A minibinder against a Bacteroidales phosphodiesterase

The starting design is a helical minibinder of 73 residues that rests mainly through its first two helices on a phosphodiesterase from Bacteroidales. All structures here are computed, and effects on binding are judged from a model's assessment of the interface rather than measured.

Target sequence: MEIIAHRGFWNKESEKNTLTAIKRAIDNGYGFETDYRDNNGTIVISHNMPLGNEPTAEEIFRLYRDSGTESTLALNIKADGLQELLKDMLNTYQIKKYFLFDMSIPDTIDYILDNMNIATRHSEYEKEFPFYSQSSYVWMDCFKSEWISWGNLEEHLKSGKKVCIVSPELHRRPYKEVWNKYASFNHANLMLCTDFPMEADFFFNK

Starting binder sequence: MSKLQELLMDVGSKAYADDIEKLHDYFALLKEKKWEEAAEIGIKALKEVSDDPEEVEEYEKELKEALEENKKQ

Structure prediction before any mutation:
Amino acid sequence: MEIIAHRGFWNKESEKNTLTAIKRAIDNGYGFETDYRDNNGTIVISHNMPLGNEPTAEEIFRLYRDSGTESTLALNIKADGLQELLKDMLNTYQIKKYFLFDMSIPDTIDYILDNMNIATRHSEYEKEFPFYSQSSYVWMDCFKSEWISWGNLEEHLKSGKKVCIVSPELHRRPYKEVWNKYASFNHANLMLCTDFPMEADFFFNK
Amino acid sequence: MSKLQELLMDVGSKAYADDIEKLHDYFALLKEKKWEEAAEIGIKALKEVSDDPEEVEEYEKELKEALEENKKQ
């Protein structure tokens, strides 16, 4: 199970989506998920509207390249129109093991035309998976209840997808019994995005 | 996972539910396989936050048994 540190590997709330938390994720061999927005013609890391002191996407990508990590970078896209800047920076910093997700349908079309790695979402609210054939990743997100089974997850893996599961605590639900169920899931292309990356690594990878 | 590892995870998660930095320090002990130290620190921390002394006593008993079993391996 590849562990994806949700907003980095933070020790306190103020470290979320910071270079400190991302470096700690990289140093521990975790992938990481961060939130991407526009700010005055640049791309910054922020879950909410930028205040002007956020890390830049370039700083994150430089840190990734300089570390030599091969861990997965998950890019949560919070604003339309980032395609050209992200494409250029990902190429400049030679980042290949990444996926973008949470784009609007119209915004996703340009990522596809640019041959970028995207995830389609599988949740309670999607009756079908938009752009499934063009998506190399699936973001499996249980918004309200625990519905993931090996059967429905394995269908994506057999279709050649890499799968990232959203851990229940990201939605403020208990996670231990759910992780006990996921412990029987074994595949090289399976990932878990979690607020508890060290606990998850110990649980899944011992 | 071993029963020892499951018990130590349960204790740590309950003891440090509101202090993620201490939770990370605790899991660092687990990754180094410092089982006895983790059990001692985790039970002490759980006693400070728990409102269920019977549950804490049960964890302490089960950890003692699991630690002894682990030494036989």
């Amino acid at each position: 199970m590849e562990i994806i540190a949700h907003r980095g590997f933070w020790n306190k709330e103020s470290e979320k989506n910071t270079l400190t938390a991302i470096k700690r994720a990289i140093d521990n061999g975790y992938g990481f998920e961060t939130d991407y927005r526009d700010n005055n013609g640049t791309i910054v890391i922020s879950h909410n509207m930028p205040l002007g002191n956020e890390p830049t996407a370039e700083e994150i990508f430089r840190l990734y390249r300089d570390s030599g990590t091969e861990s997965t970078l998950a890019l949560n896209i919070k604003a339309d129109g980032l395609q050209e800047l992200l494409k250029d920076m990902l190429n400049t910093y030679q980042i290949k093991k990444y996926f973008l997700f949470d784009m609007s349908i119209p915004d996703t079309i340009d990522y596809i035309l640019d041959n970028m790695n995207i995830a389609t979402r599988h949740s309670e609210y999607e009756k079908e998976f938009p752009f499934y054939s063009q998506s190399s990743y699936v973001w499996m997100d249980c918004f309200k209840s625990e519905w993931i089974s090996w059967g429905n997850l394995e269908e994506h893996l057999k279709s050649g997808k890499k799968v990232c599961i959203v851990s229940p605590e990201l939605h403020r639900r208990p996670y231990k019994e759910v992780w006990n169920k996921y412990a029987s899931f074994n595949h090289a292309n399976l990932m878990l995005c979690t607020d508890f990356p060290m606990e998850a690594d110990f649980f899944f990878n011992k | 996972m071993s029963k020892l590892q499951e018990l130590l995870m349960d204790v740590g998660s309950k003891a440090y539910a509101d202090d993620i930095e201490k939770l990370h320090d605790y899991f660092a002990l687990l990754k180094e396989k410092k089982w006895e130290e983790a059990a001692e620190i985790g039970i002490k921390a759980l006693k400070e936050v728990s409102d269920d002394p019977e549950e804490v006593e049960e964890y302490e008993k089960e950890l003692k048994e699991a630690l002894e079993e682990n030494k036989k391996q």

Binder residues Gln5, Met9, Phe27, Leu30 and Trp35 gather around Phe202 on a target helix, while Ile20, Glu21 and His24 meet the target loop carrying Asn11. Salt bridges join binder Asp10 to target Lys176 and binder Lys31 to target Asp201. Each trial is made on the best design so far, called the reference, and compared with it.

Q: What does leucine in place of His24, in helix 2, do?

A: It is predicted to be very harmful. His24 lies against target Phe9 and Asn11 and hydrogen bonds to the latter. Leucine cannot make that bond, which may be why the variant has no reliable placement on the target.

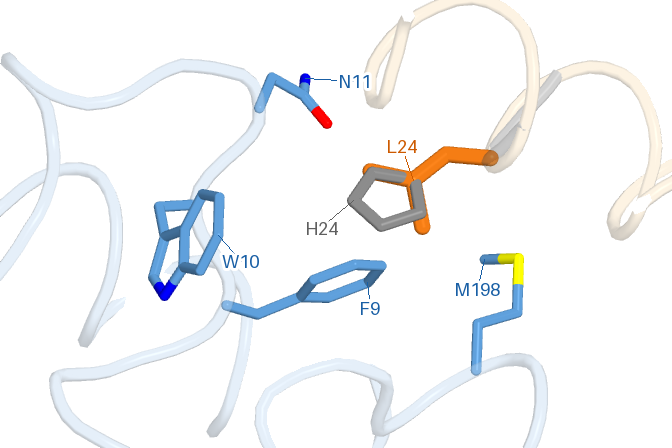
Leucine in place of His24, overlaid on the earlier pose near target Phe9, Trp10, Asn11 and Met198, with the old side chain gray, the new one orange and target residues blue. Throughout, dashed lines are the polar contacts of just the one model drawn; the text follows the consensus of the predictions, so the two can differ.

Q: How does glutamate in place of His24 fare?

A: It comes out behind in the prediction. The pose is again uncertain. Glutamate can accept hydrogen bonds, so polarity alone seems insufficient, and the fit of the histidine ring probably matters too.

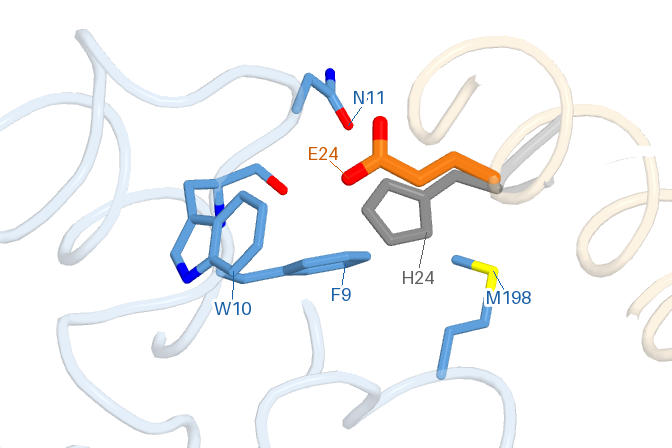
Glutamate in place of His24, overlaid on the earlier pose near target Phe9, Trp10, Asn11 and Met198.

Q: What follows from glutamate in place of Gln5, in helix 1?

A: The substitution is predicted to be beneficial and enters the reference. The two similarly sized side chains both rest on target Phe202, so the contacts do not explain why the charged one is preferred.

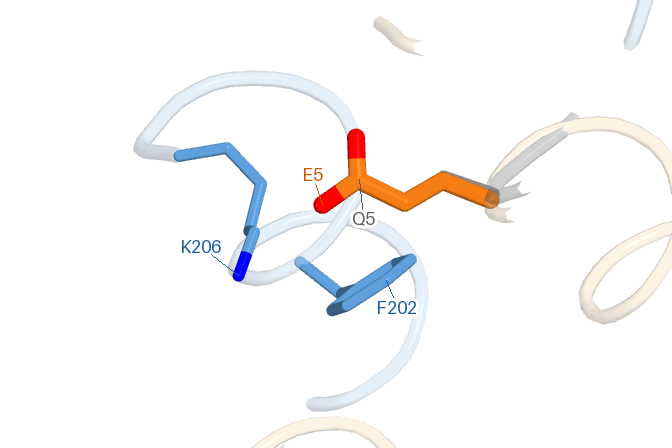
Glutamate in place of Gln5, with target Phe202 and Lys206.

Q: What about glycine in place of Asp10, also in helix 1?

A: This is predicted to be deleterious. The salt bridge to target Lys176 disappears, and glycine makes no lasting contact. The lost charge pair is a likely cause, though glycine may also loosen the helix.

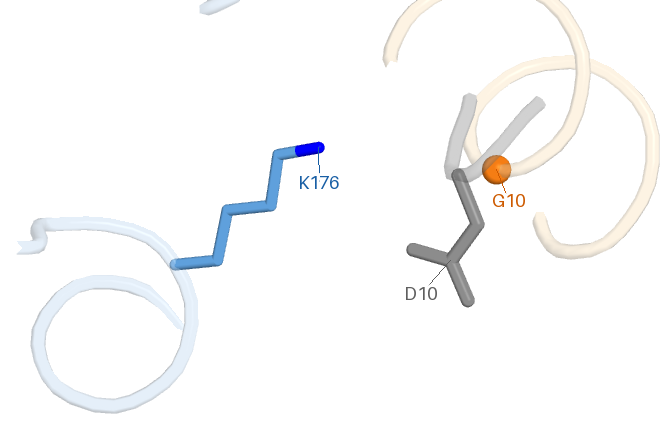
Glycine in place of Asp10, with target Lys176.

Q: How does leucine in place of Ala28, in helix 2, compare?

A: It is predicted to be neutral and is not kept. Alanine only grazes target Met198, whereas leucine settles against it, but extra nonpolar contact here apparently adds little.

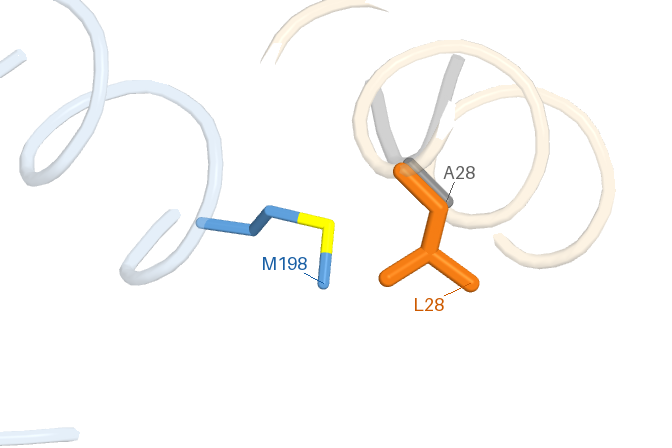
Leucine in place of Ala28, with target Met198.

Q: What happens with glutamate in place of Asp10 and, in helix 2, histidine in place of Phe27?

A: The pair comes out far behind in the prediction. In the reference, Asp10 pairs with target Lys176 and Phe27 lies across target Met198, Glu199 and Phe202, but the variant cannot be placed with confidence. The longer acid, the smaller and more polar ring, or both could be responsible.

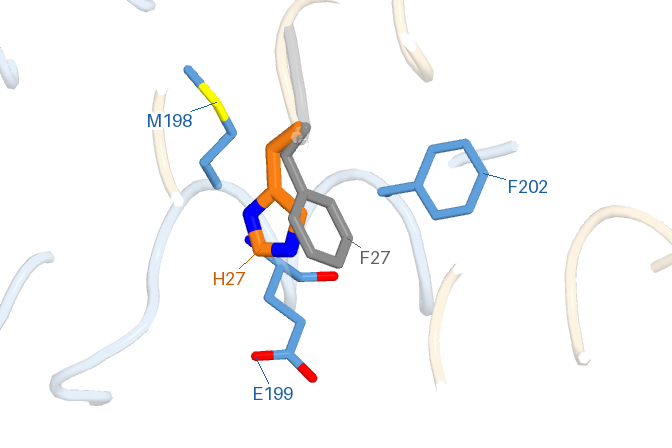
Histidine in place of Phe27, overlaid on the earlier pose near target Met198, Glu199 and Phe202.

Q: And tryptophan in place of Phe27?

A: Tryptophan is predicted to be strongly deleterious. No dependable pose emerges. Although still aromatic, its double ring may be too bulky for the space phenylalanine fills against the target helix.

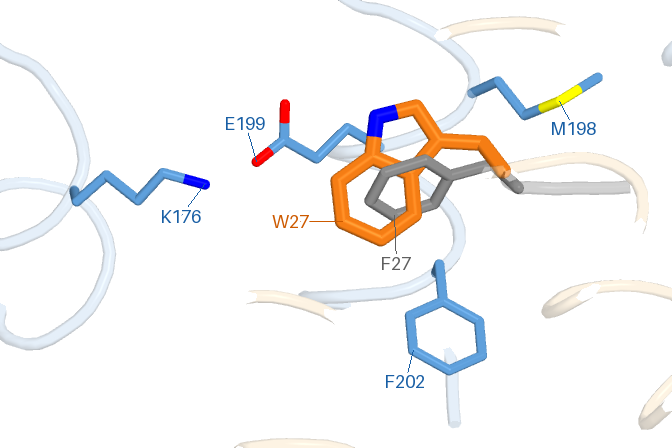
Tryptophan in place of Phe27, with target Lys176, Met198, Glu199 and Phe202.

Q: What is the effect of isoleucine in place of Leu30, in helix 2?

A: It is predicted to be very harmful. Leu30 touches target Phe202, while the variant's position is unresolved. Isoleucine is the same size but branches nearer the backbone, which suggests that shape matters here beyond hydrophobicity.

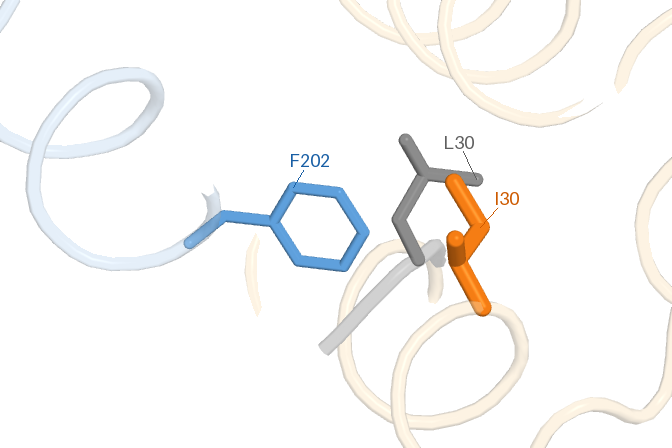
Isoleucine in place of Leu30, with target Phe202.

Q: How do tryptophan in place of Met9, in helix 1, and tyrosine in place of Lys31, in helix 2, fare together?

A: They come out far behind in the prediction. Met9 sits against target Glu199, Phe202 and Phe203, and Lys31 pairs with target Asp201, but the variant has no trustworthy pose. Crowding and a lost salt bridge are both plausible, and their effects cannot be separated.

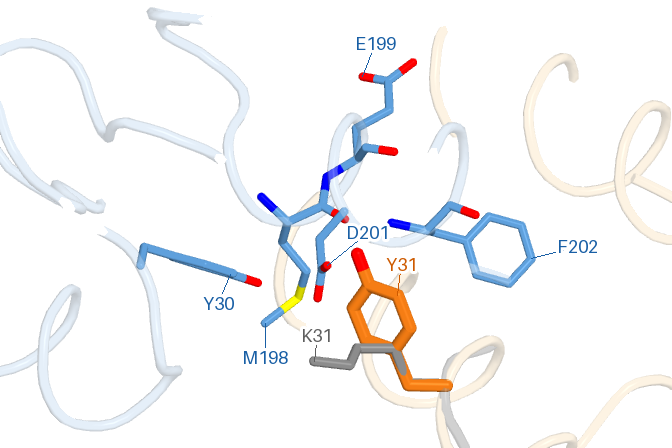
Tyrosine in place of Lys31, overlaid on the earlier pose near target Tyr30, Met198, Glu199, Asp201 and Phe202.

Q: What about leucine in place of Met9 with proline in place of His24?

A: The combination is predicted to be highly deleterious. Its contacts are too uncertain to read. Proline cannot reproduce histidine's bond to target Asn11 and tends to disrupt helices, but leucine's fit near target Phe202 could also contribute.

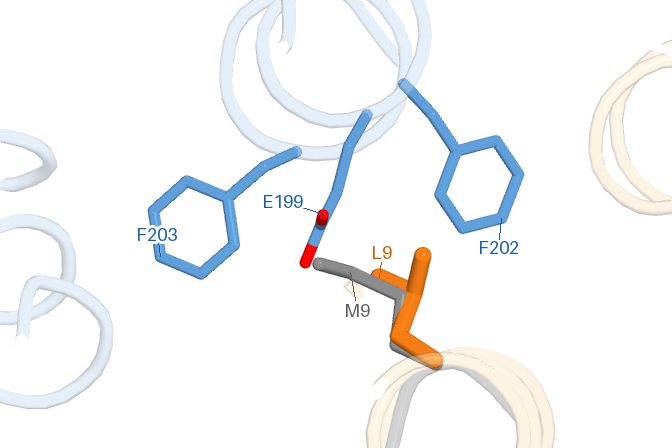
Leucine in place of Met9, overlaid on the earlier pose near target Glu199, Phe202 and Phe203.

Q: What does serine in place of Met9 do?

A: Serine is predicted to be helpful and joins Glu5 in the reference. It gives up methionine's contacts with target Glu199 and Phe203, still touches Phe202, and hydrogen bonds to Lys176. Binder Met1 also gains contact with target Phe202, and binder Lys31 with target Met198. The new bond and a small resettling of the binder may outweigh the lost packing.

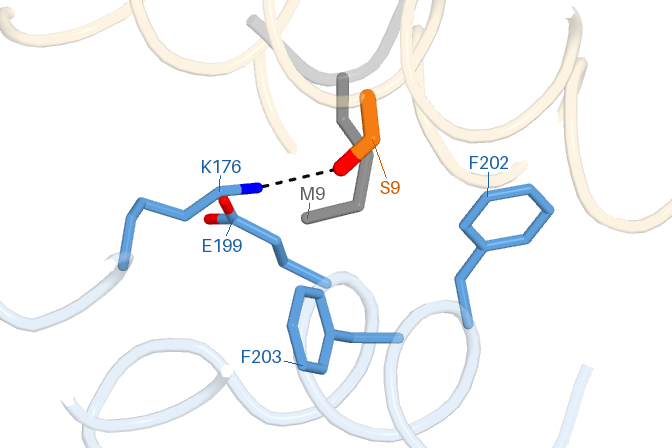
Serine in place of Met9, with target Lys176, Glu199, Phe202 and Phe203.

Q: How does arginine in place of Leu23, in helix 2, compare?

A: It comes out about level in the prediction, so the reference stands. Arginine retains leucine's contact with target Phe196, adding a hydrogen bond to Tyr175 and a salt bridge to Glu199. The backbone of binder Ser9 also bonds to target Lys176, and binder Lys31 reaches target Phe202. The contacts do not explain the lack of gain.

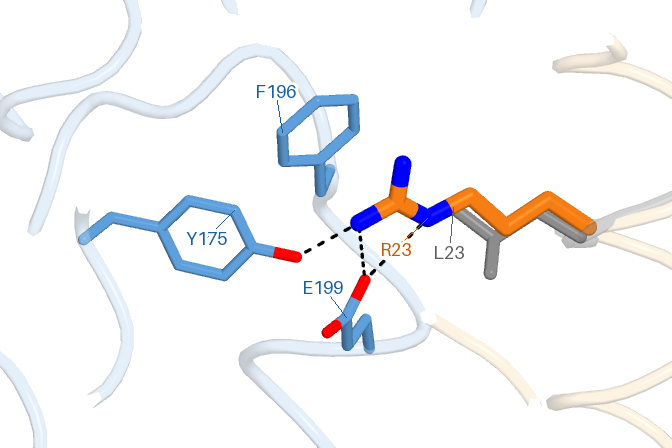
Arginine in place of Leu23, with target Tyr175, Phe196 and Glu199.

Q: What follows from glutamine in place of Ile20, in helix 2?

A: The substitution is predicted to be harmless, with no clear gain, and the reference is unchanged. Like isoleucine, glutamine lies against target Trp10, Asn11 and Phe196, so this spot seems to tolerate a polar side chain.

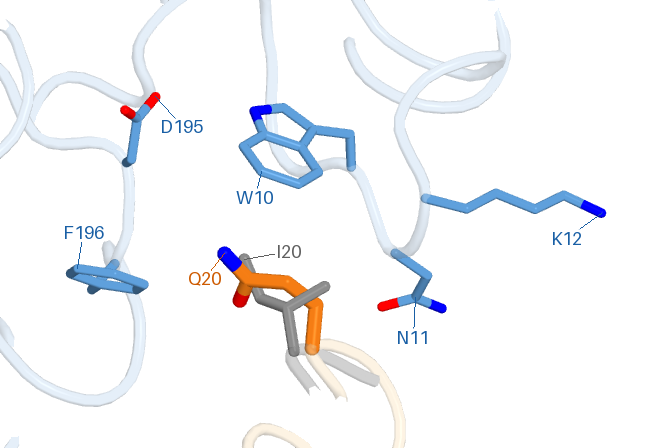
Glutamine in place of Ile20, with target Trp10, Asn11, Lys12, Asp195 and Phe196.

Q: What happens with both glutamine in place of Ile20 and arginine in place of Leu23?

A: Together they come out ahead in the prediction, and both enter the reference. Arg23 makes the same contacts it makes alone, and binder Lys31 again reaches target Phe202. Gln20 keeps its packing and now hydrogen bonds to the backbone of target Asp195. Arginine, about a helical turn away, may hold the binder where that bond can form.

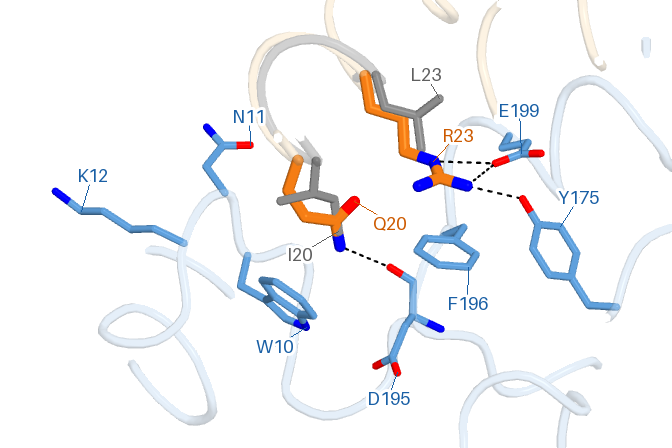
Glutamine in place of Ile20 and arginine in place of Leu23, with target Trp10, Asn11, Lys12, Tyr175, Asp195, Phe196 and Glu199.

Q: What is the effect of valine in place of Ser9?

A: Valine is predicted to be very harmful. In the reference, Ser9 hydrogen bonds to target Lys176 through both side chain and backbone. Valine makes neither bond and only leans on target Phe202, suggesting that the polar links are worth more here than nonpolar contact.

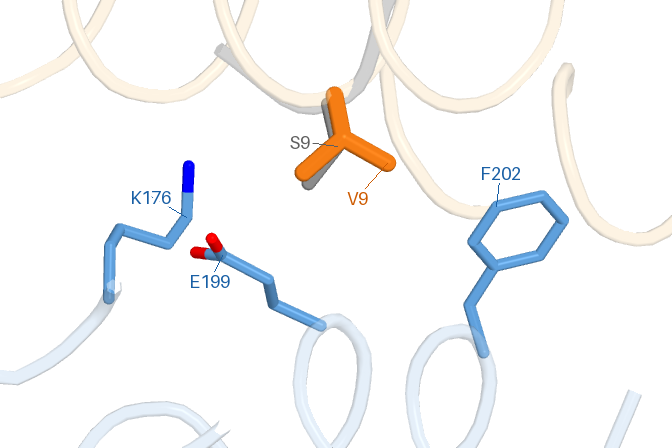
Valine in place of Ser9, with target Lys176, Glu199 and Phe202.

Q: How does methionine in place of Arg23 fare?

A: It comes out far behind in the prediction. Methionine merely brushes target Glu199, losing the salt bridge there, the bond to Tyr175 and the packing against Phe196. Binder Gln20 loses its bond to target Asp195, and binder Lys31 leaves target Met198 and Phe202. New contacts from binder Ser9 to target Phe202 and binder His24 to target Met198 apparently do not compensate. This supports the idea that arginine steadies its neighbors.

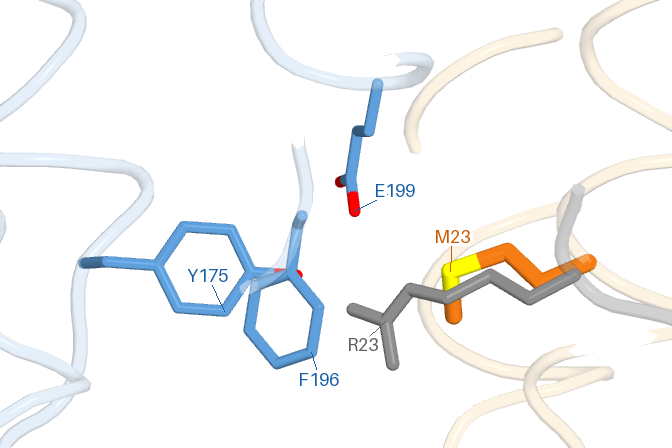
Methionine in place of Arg23, with target Tyr175, Phe196 and Glu199.

The best design overall carries Glu5, Ser9, Gln20 and Arg23. It comes out far ahead of the start in the prediction, with a confidently modelled interface.

Final binder sequence: MSKLEELLSDVGSKAYADDQEKRHDYFALLKEKKWEEAAEIGIKALKEVSDDPEEVEEYEKELKEALEENKKQ

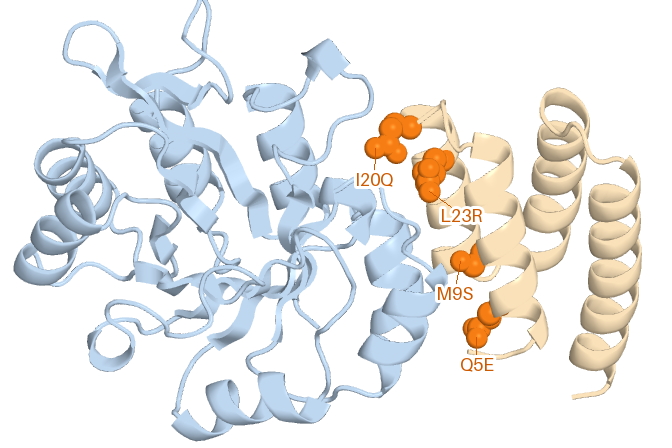
The final complex, with the target pale blue, the binder pale orange and side chains that differ from the start as orange spheres.

The predictions favor a binder that fits closely around target Phe202, with phenylalanine at binder position 27 and leucine at 30, and that meets target Phe9 and Asn11 with histidine at 24. Around this core they favor polar side chains: glutamate at 5, serine at 9 and aspartate at 10, the latter two facing target Lys176. Glutamine at 20 and arginine at 23, reaching target Asp195, Tyr175 and Glu199, are favored as a pair, though neither helps alone.

The predictions argue against tryptophan at 27, isoleucine at 30, leucine or glutamate at 24, and giving up the polar links at 9, 10 and 23. Added contact, as with leucine at 28, does not by itself promise better predicted binding.